A nanobody against a Pseudomonas DUF2591 protein

A tryptophan on a helix was the most distinctive residue of our site, a surface of helices, strands and loops where greasy side chains mingled with lysines. The target was a DUF2591 domain-containing protein from Pseudomonas, and the binder was a nanobody. Every structure, gain, loss and tie was computed rather than measured.

The target sequence was: MSHLVSVRTEDLAGPALVWAIETIEGAAPPSAGQLQLAFCAAPADDAQCERLITKYSVWVEPGHRADWVADTKRDPFQRVHGETRAIAVCRAVLAKAIGKTCSVPAELV

The starting nanobody was: QLQLVESGGGLVQAGGSMRLSCAASRNIRLPIMGWHRQAPGKQRELVAKIIGEFTFYADSVKGRFTISRDNTKNTVYLQMNSLKVEDTAVYYCAALDPREMQWYWGQGTQVTVSS

Folding the sequences together gives this model.
Amino acid sequence: MSHLVSVRTEDLAGPALVWAIETIEGAAPPSAGQLQLAFCAAPADDAQCERLITKYSVWVEPGHRADWVADTKRDPFQRVHGETRAIAVCRAVLAKAIGKTCSVPAELV
Amino acid sequence: QLQLVESGGGLVQAGGSMRLSCAASRNIRLPIMGWHRQAPGKQRELVAKIIGEFTFYADSVKGRFTISRDNTKNTVYLQMNSLKVEDTAVYYCAALDPREMQWYWGQGTQVTVSS
Repeated sequence: MSHLVSVRTEDLAGPALVWAIETIEGAAPPSAGQLQLAFCAAPADDAQCERLITKYSVWVEPGHRADWVADTKRDPFQRVHGETRAIAVCRAVLAKAIGKTCSVPAELV
Repeated sequence: QLQLVESGGGLVQAGGSMRLSCAASRNIRLPIMGWHRQAPGKQRELVAKIIGEFTFYADSVKGRFTISRDNTKNTVYLQMNSLKVEDTAVYYCAALDPREMQWYWGQGTQVTVSS
């Protein structure tokens, strides 16, 4: 495939976020071309989101600015934000599993 | 390319113990490492994995197997206790290289549990 670029995990969005979460969860990741052509409405549906919360012990709550905040340890340095609950949860999972930066296909950024 | 080298397999009597090791060929951070197995005529299945600080186990091995790693050597271990004949399989090491976001697999090591 194409080359990878490093993105801050807290900034992952859209098809890059979908690609990253699917990669670590053990399914074959969708190709970057499929994600560019497909509608990427959310990185996880409600059921997938609840499974991630349980699996990774995610702490997620509504934020002050109509967003969501999440972490896996209730640590301000690991806290991430997302426009939706699913975005916040997925970013928190990736921050714990991969770290502060994540390599994703350049065409998805 | 990342290479994973398994060791420690062999023949053991039921009720016995065995420890598998898997070392990565490069000294890079590997946040996800784990073990899978494939028994004759069956599909490959997850046995255990470490993701960051979290560990996960298949139900069939909980309480009997322990995954651990040496943070300084990029080496993951599988301690297998109270072994059963149904644990007989080829055991594969797996790791995610975060720089490539790519899974790598070892060639496997045979574990045979005799009654």

I numbered each chain sequentially, without an antibody scheme. Each step made replacements in the incumbent, the best binder so far, within its binding loops CDR1, CDR2 and CDR3.

Step one combined I51V and F56Q in CDR2 with P98L in CDR3. The isoleucine had rested on target Y56 and A97, the phenylalanine on target K55, and the proline on target I98. These replacements left a weaker predicted binder. No reliable pose emerged to explain why.

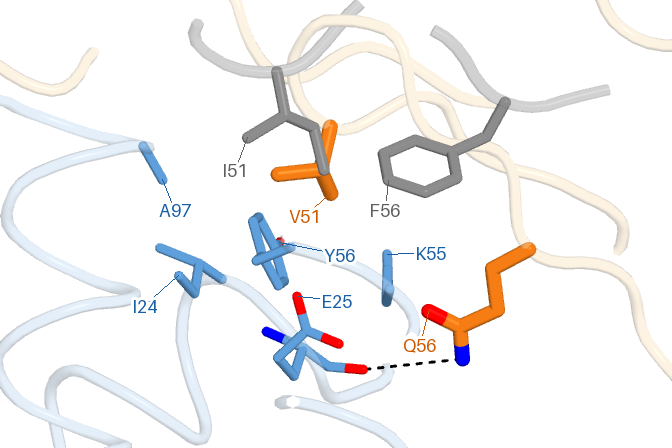
I51V and F56Q near target K55, Y56 and A97, with old side chains gray, new ones orange and target residues blue. These views use one predicted model apiece and draw its polar contacts as dashes; the text goes by what most predictions agree on, which may be fewer bonds.

Step two made I51V alone, shortening the side chain against target Y56 and A97. Predicted binding moved sharply upward, and this became the incumbent. Valine kept both partners. Binder M101, W103 and W105 gained contacts with target I98, A28 and A27, respectively, while binder R29 lost its hydrogen bond to the backbone of target I98. Perhaps the interface had settled differently. The earlier loss now pointed to F56Q, P98L or both.

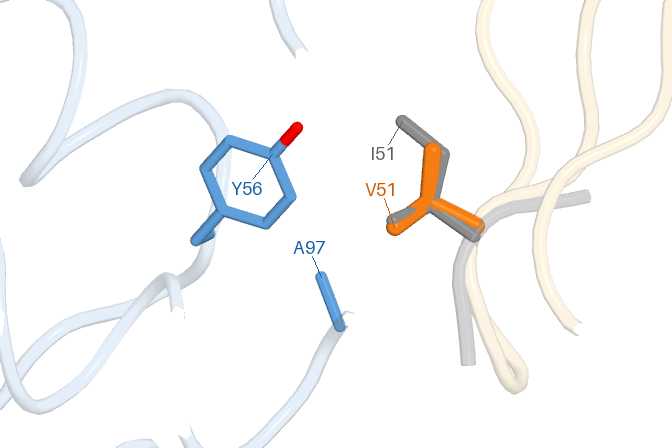
I51V beside target Y56 and A97.

Step three tried M101F in CDR3, where methionine nestled among target W19, A20, T23, I98, C102 and S103. The effect on computed binding was severely detrimental. There was no trustworthy pose, possibly because a rigid ring could not fit where a flexible chain had.

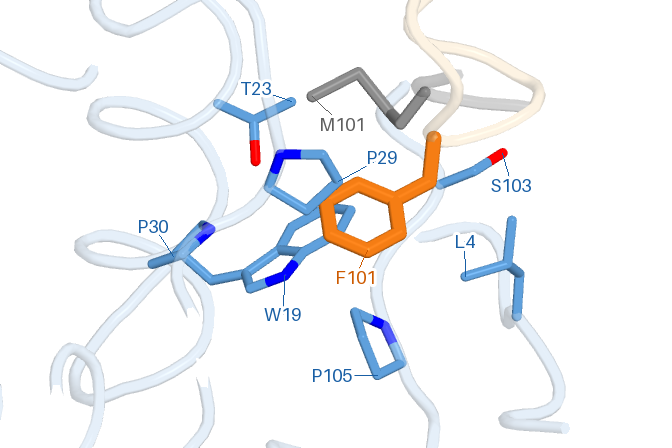
M101F, laid onto the earlier pose, near target W19, T23 and S103.

Step four, F54D, replaced a CDR2 ring lying against target Y56 and K96. The binder ended up with about the same predicted affinity, so the incumbent stayed. Aspartate formed a salt bridge to target K96 while binder E53 lost its own, suggesting that one acid had merely taken over from another.

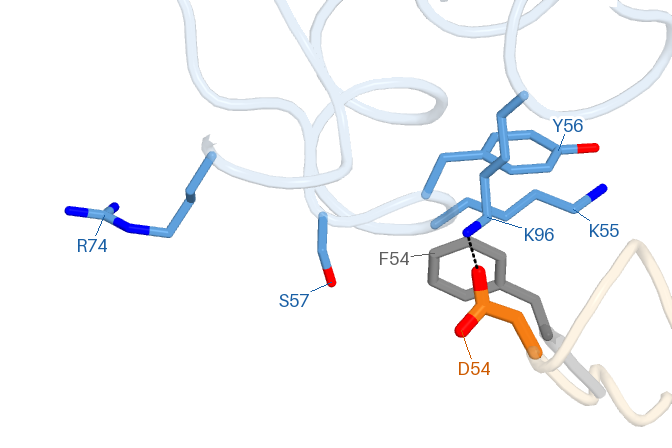
F54D near target Y56 and K96.

Step five brought F56D, M101V and W103L. The phenylalanine had touched target K55 and Y56, and the methionine had occupied the pocket by target W19. The CDR3 tryptophan had hydrogen-bonded to the backbone of target T23 and leaned on target I24, A27 and A28. Relative to the incumbent, modelled affinity was greatly lowered. No dependable pose remained, and shrinking three large hydrophobic side chains probably cost too much packing.

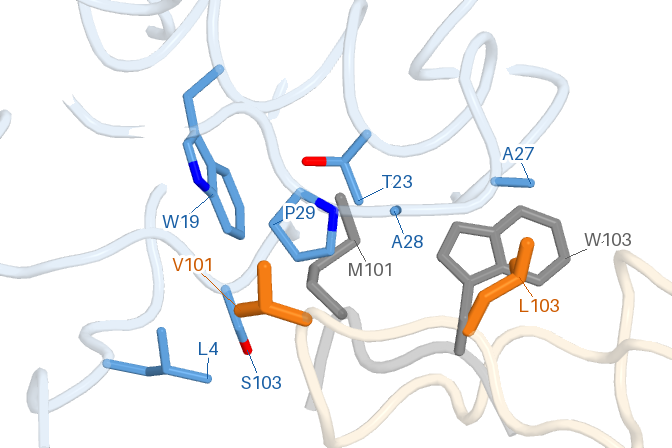
M101V and W103L, laid onto the earlier pose, near target W19, T23 and A27.

Step six paired V51L, at the contact with target Y56 and A97, with E53D, where a CDR2 glutamate had formed a salt bridge to target K96. The pair left a stronger predicted binder, and both were carried forward. Leucine kept the same partners, while aspartate bridged to both target K73 and K96. The shorter acid may have suited those lysines, though leucine could also have contributed.

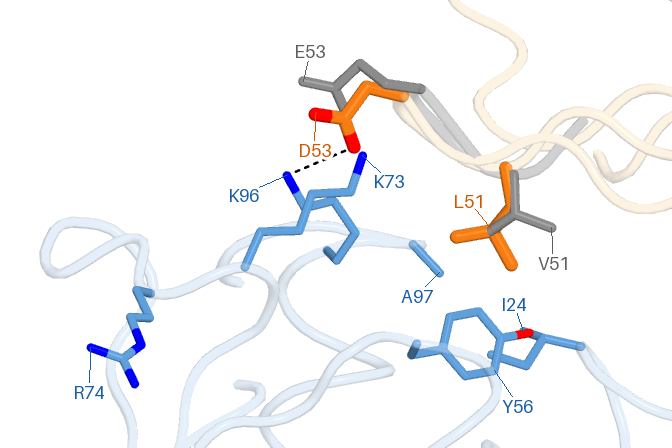
V51L and E53D near target Y56, K73, K96 and A97.

Step seven combined I32L in CDR1, F54Q, and R99W in CDR3. The isoleucine had touched target I24, the phenylalanine had covered target Y56, T72, K73 and K96, and the arginine's backbone had bonded to target S103. Computed binding went steeply downward. Leucine only grazed target I24, and binder D53 lost its bridge to target K96. Tryptophan kept the backbone bond, and glutamine stayed against target Y56, hydrogen-bonding to target S57, K96 and the K55 backbone. Those new bonds apparently could not offset the losses.

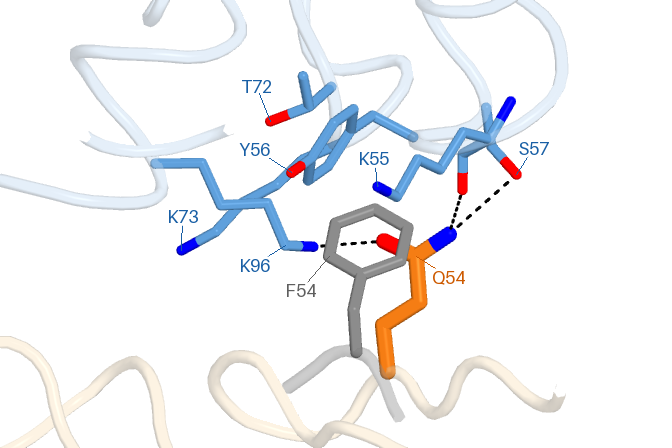
F54Q among target K55, Y56, S57 and K96.

Step eight made G52S in CDR2 with D97V and R99E in CDR3. Of the old residues, only arginine had a steady contact, its backbone bond to target S103. The predicted effect was favorable, and all three entered the incumbent. Serine now rested against target K96, valine found no lasting partner, and glutamate preserved the backbone bond. The added contact may have helped, but no replacement was tested alone.

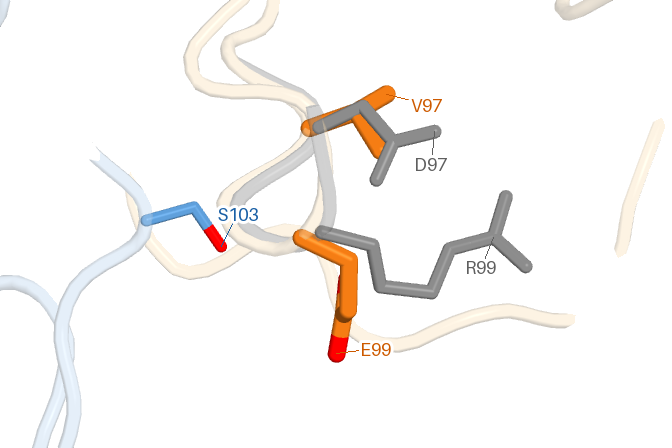
R99E and D97V with target S103.

Step nine tried F54M and M101Q, changing the ring against target Y56, K73 and K96 and the methionine by target W19. The binder ended up binding far worse in the prediction, with no credible pose. Glutamine is about as long as methionine, so I suspected that its polar amide suited the greasy pocket poorly, although F54M could have shared the blame.

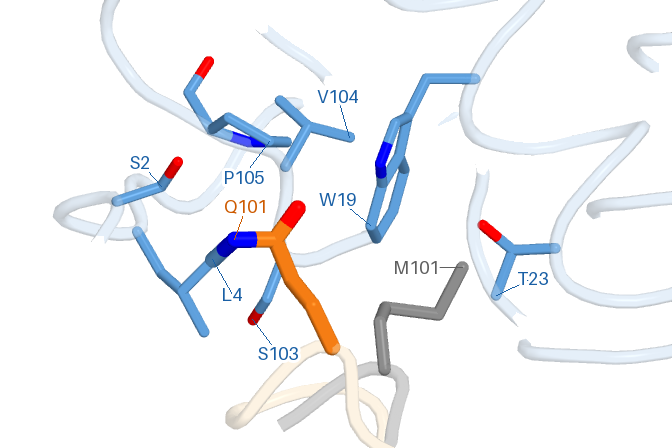
M101Q near target W19, T23 and S103.

Step ten changed that same ring with F54L, and the proline against target I98 with P98A. Expected affinity was neither appreciably raised nor lowered, and the incumbent stood. Leucine still met target Y56 and K96, alanine merely brushed target S103, and binder D53 lost its backbone hydrogen bond to target K73. Leucine seemed to do much of the ring's job.

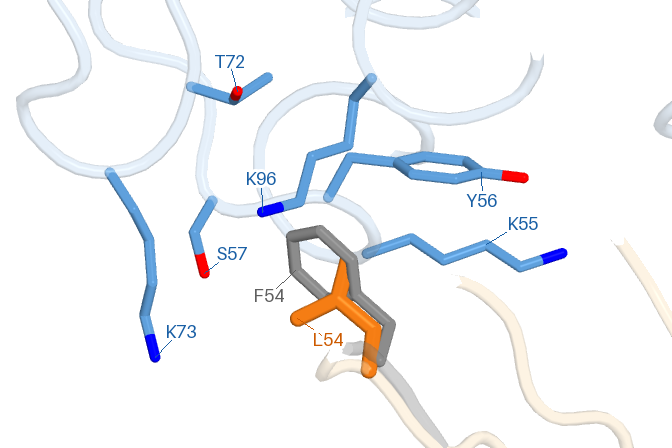
F54L near target Y56, K73 and K96.

Step eleven, D53Y, replaced the aspartate that paired with target K73 and K96. It left a much weaker predicted binder. The nanobody took a different pose, with tyrosine against target I21, E25, Q48 and L52 and its backbone bonded to target E22. The salt bridges had probably helped hold the earlier orientation.

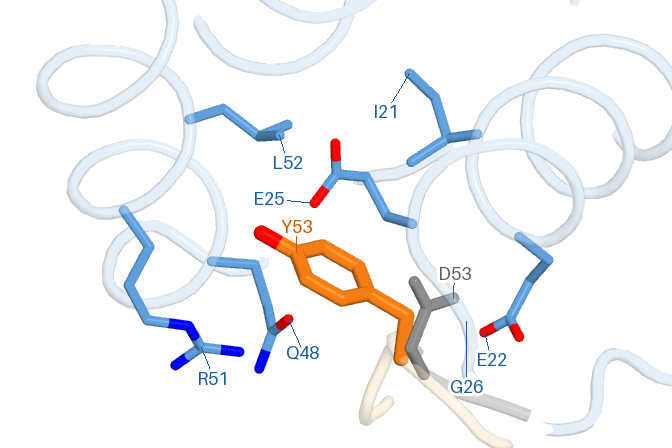
D53Y near target I21, E25, Q48 and L52, with the old binder laid onto the new pose.

Step twelve joined I32Y, D53Y and, in CDR3, E100V. The old residues had respectively leaned on target I24, bridged target K73 and K96, and skimmed target L4. Predicted binding headed far downward. No pose was convincing, and losing the acid at position 53 may have been enough.

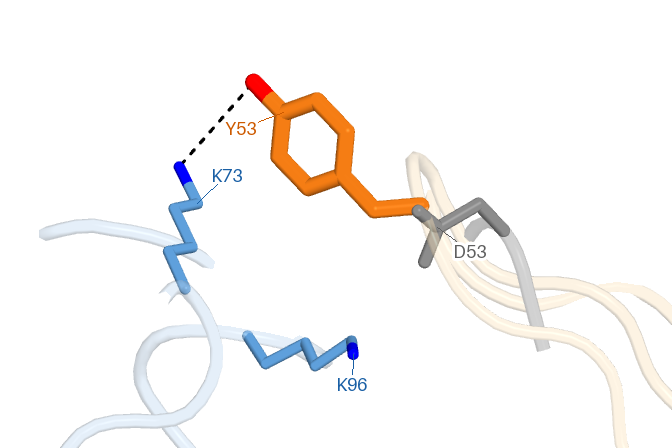
D53Y beside target K73 and K96.

Step thirteen made D53G and F54K, where both old residues had met target K73 and K96, and the ring also target Y56. The modelled effect was strongly detrimental. Glycine held no steady contact, lysine touched target Y56 and hydrogen-bonded to target S57, and binder S52 gained a bond to the target K96 backbone. Removing an acid and adding a positive charge near lysines was plausibly a poor electrostatic trade.

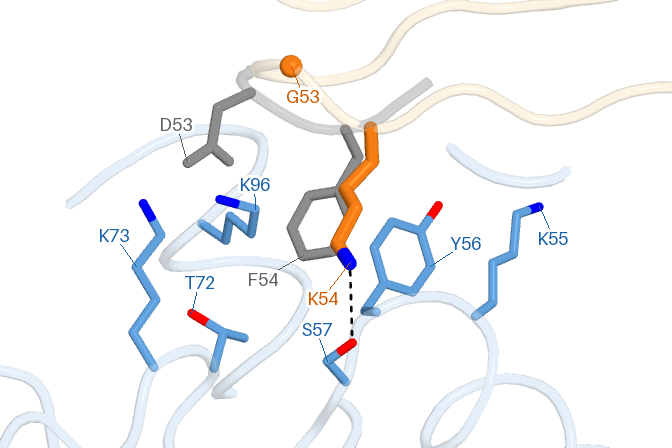
F54K and D53G near target Y56, S57, K73 and K96.

Step fourteen combined L51Y, where leucine met target Y56 and A97, with M101F at the pocket by target W19. The binder ended up with far poorer computed binding and no reliable pose. Since M101F had been damaging alone, I could not judge the tyrosine.

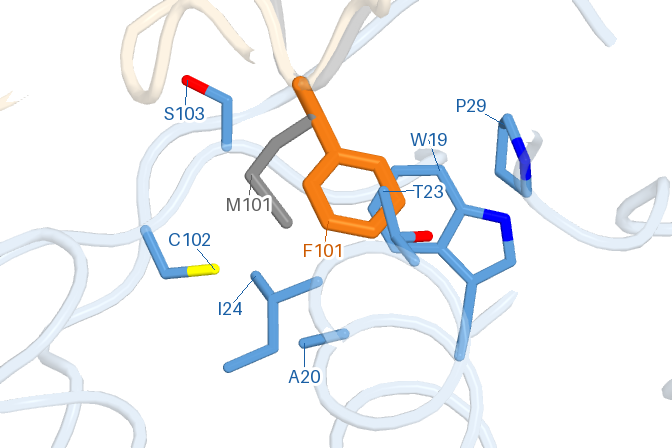
M101F, laid onto the earlier pose, near target W19, A20 and C102.

Step fifteen paired F56Y, on the ring against target K55 and Y56, with M101F at that same pocket. Against the incumbent, predicted affinity was greatly lowered. The binder could not be placed with confidence, and M101F again seemed a sufficient explanation.

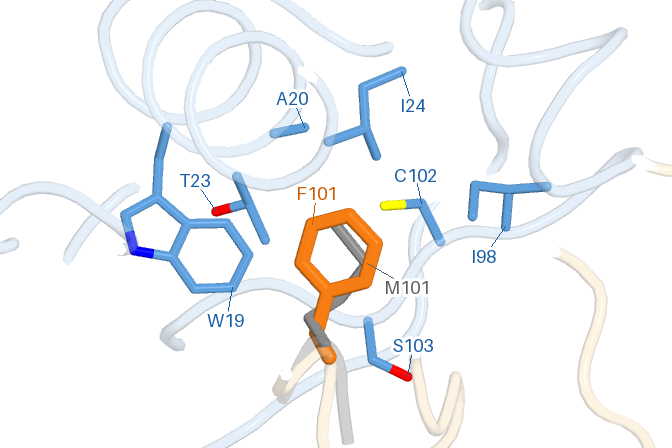
M101F among target W19, T23, I98 and C102.

Step sixteen made F54N, F56R and P98L. The two rings had together covered target K55, Y56, K73 and K96, and the proline had touched target I98. The replacements left a far weaker predicted binder. Without a dependable pose, lost aromatic packing and repulsion between arginine and the target lysines remained guesses.

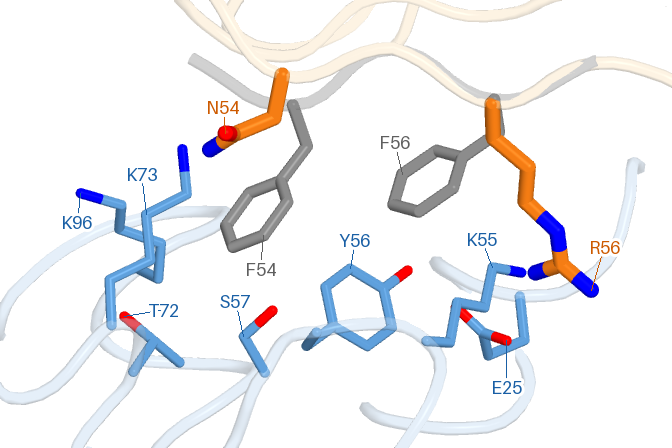
F54N and F56R, laid onto the earlier pose, near target K55, Y56 and K96.

The best design was the incumbent from step eight, predicted to bind far better than the start, with a confidently modelled interface. Its net replacements were I51L, G52S, E53D, D97V and R99E.

Its sequence was: QLQLVESGGGLVQAGGSMRLSCAASRNIRLPIMGWHRQAPGKQRELVAKILSDFTFYADSVKGRFTISRDNTKNTVYLQMNSLKVEDTAVYYCAALVPEEMQWYWGQGTQVTVSS

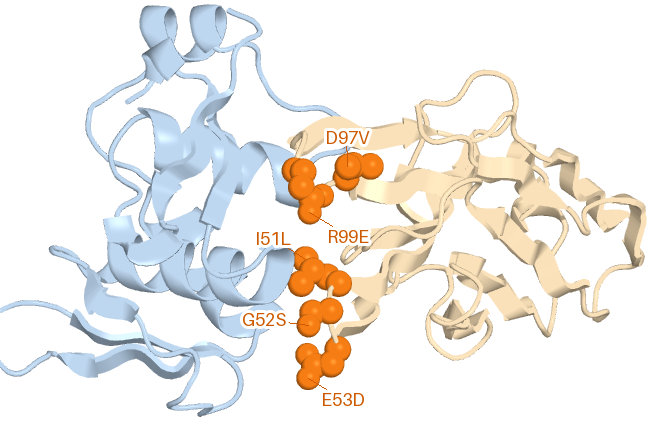
The final complex, with the target pale blue, the binder pale orange and side chains differing from the start as orange spheres.

So what did this target want? In CDR3, the predictions favored a flexible, hydrophobic methionine at 101, tucked beside target W19, and the best design kept tryptophan at 103 along the neighboring target loop. In CDR2, they favored valine or leucine at 51 against target Y56 and A97, and an acid at 53 facing target K73 and K96. Phenylalanines at binder positions 54 and 56 completed that patch, although 54 tolerated aspartate, or leucine alongside P98A. Position 99 bonded through its backbone with every side chain tried.

The predictions argued against phenylalanine at 101 and against giving up the acid at 53. More tentatively, because those replacements came in groups, they discouraged a small or polar residue at 101, changes at 56, and new positive charge facing the target's lysines.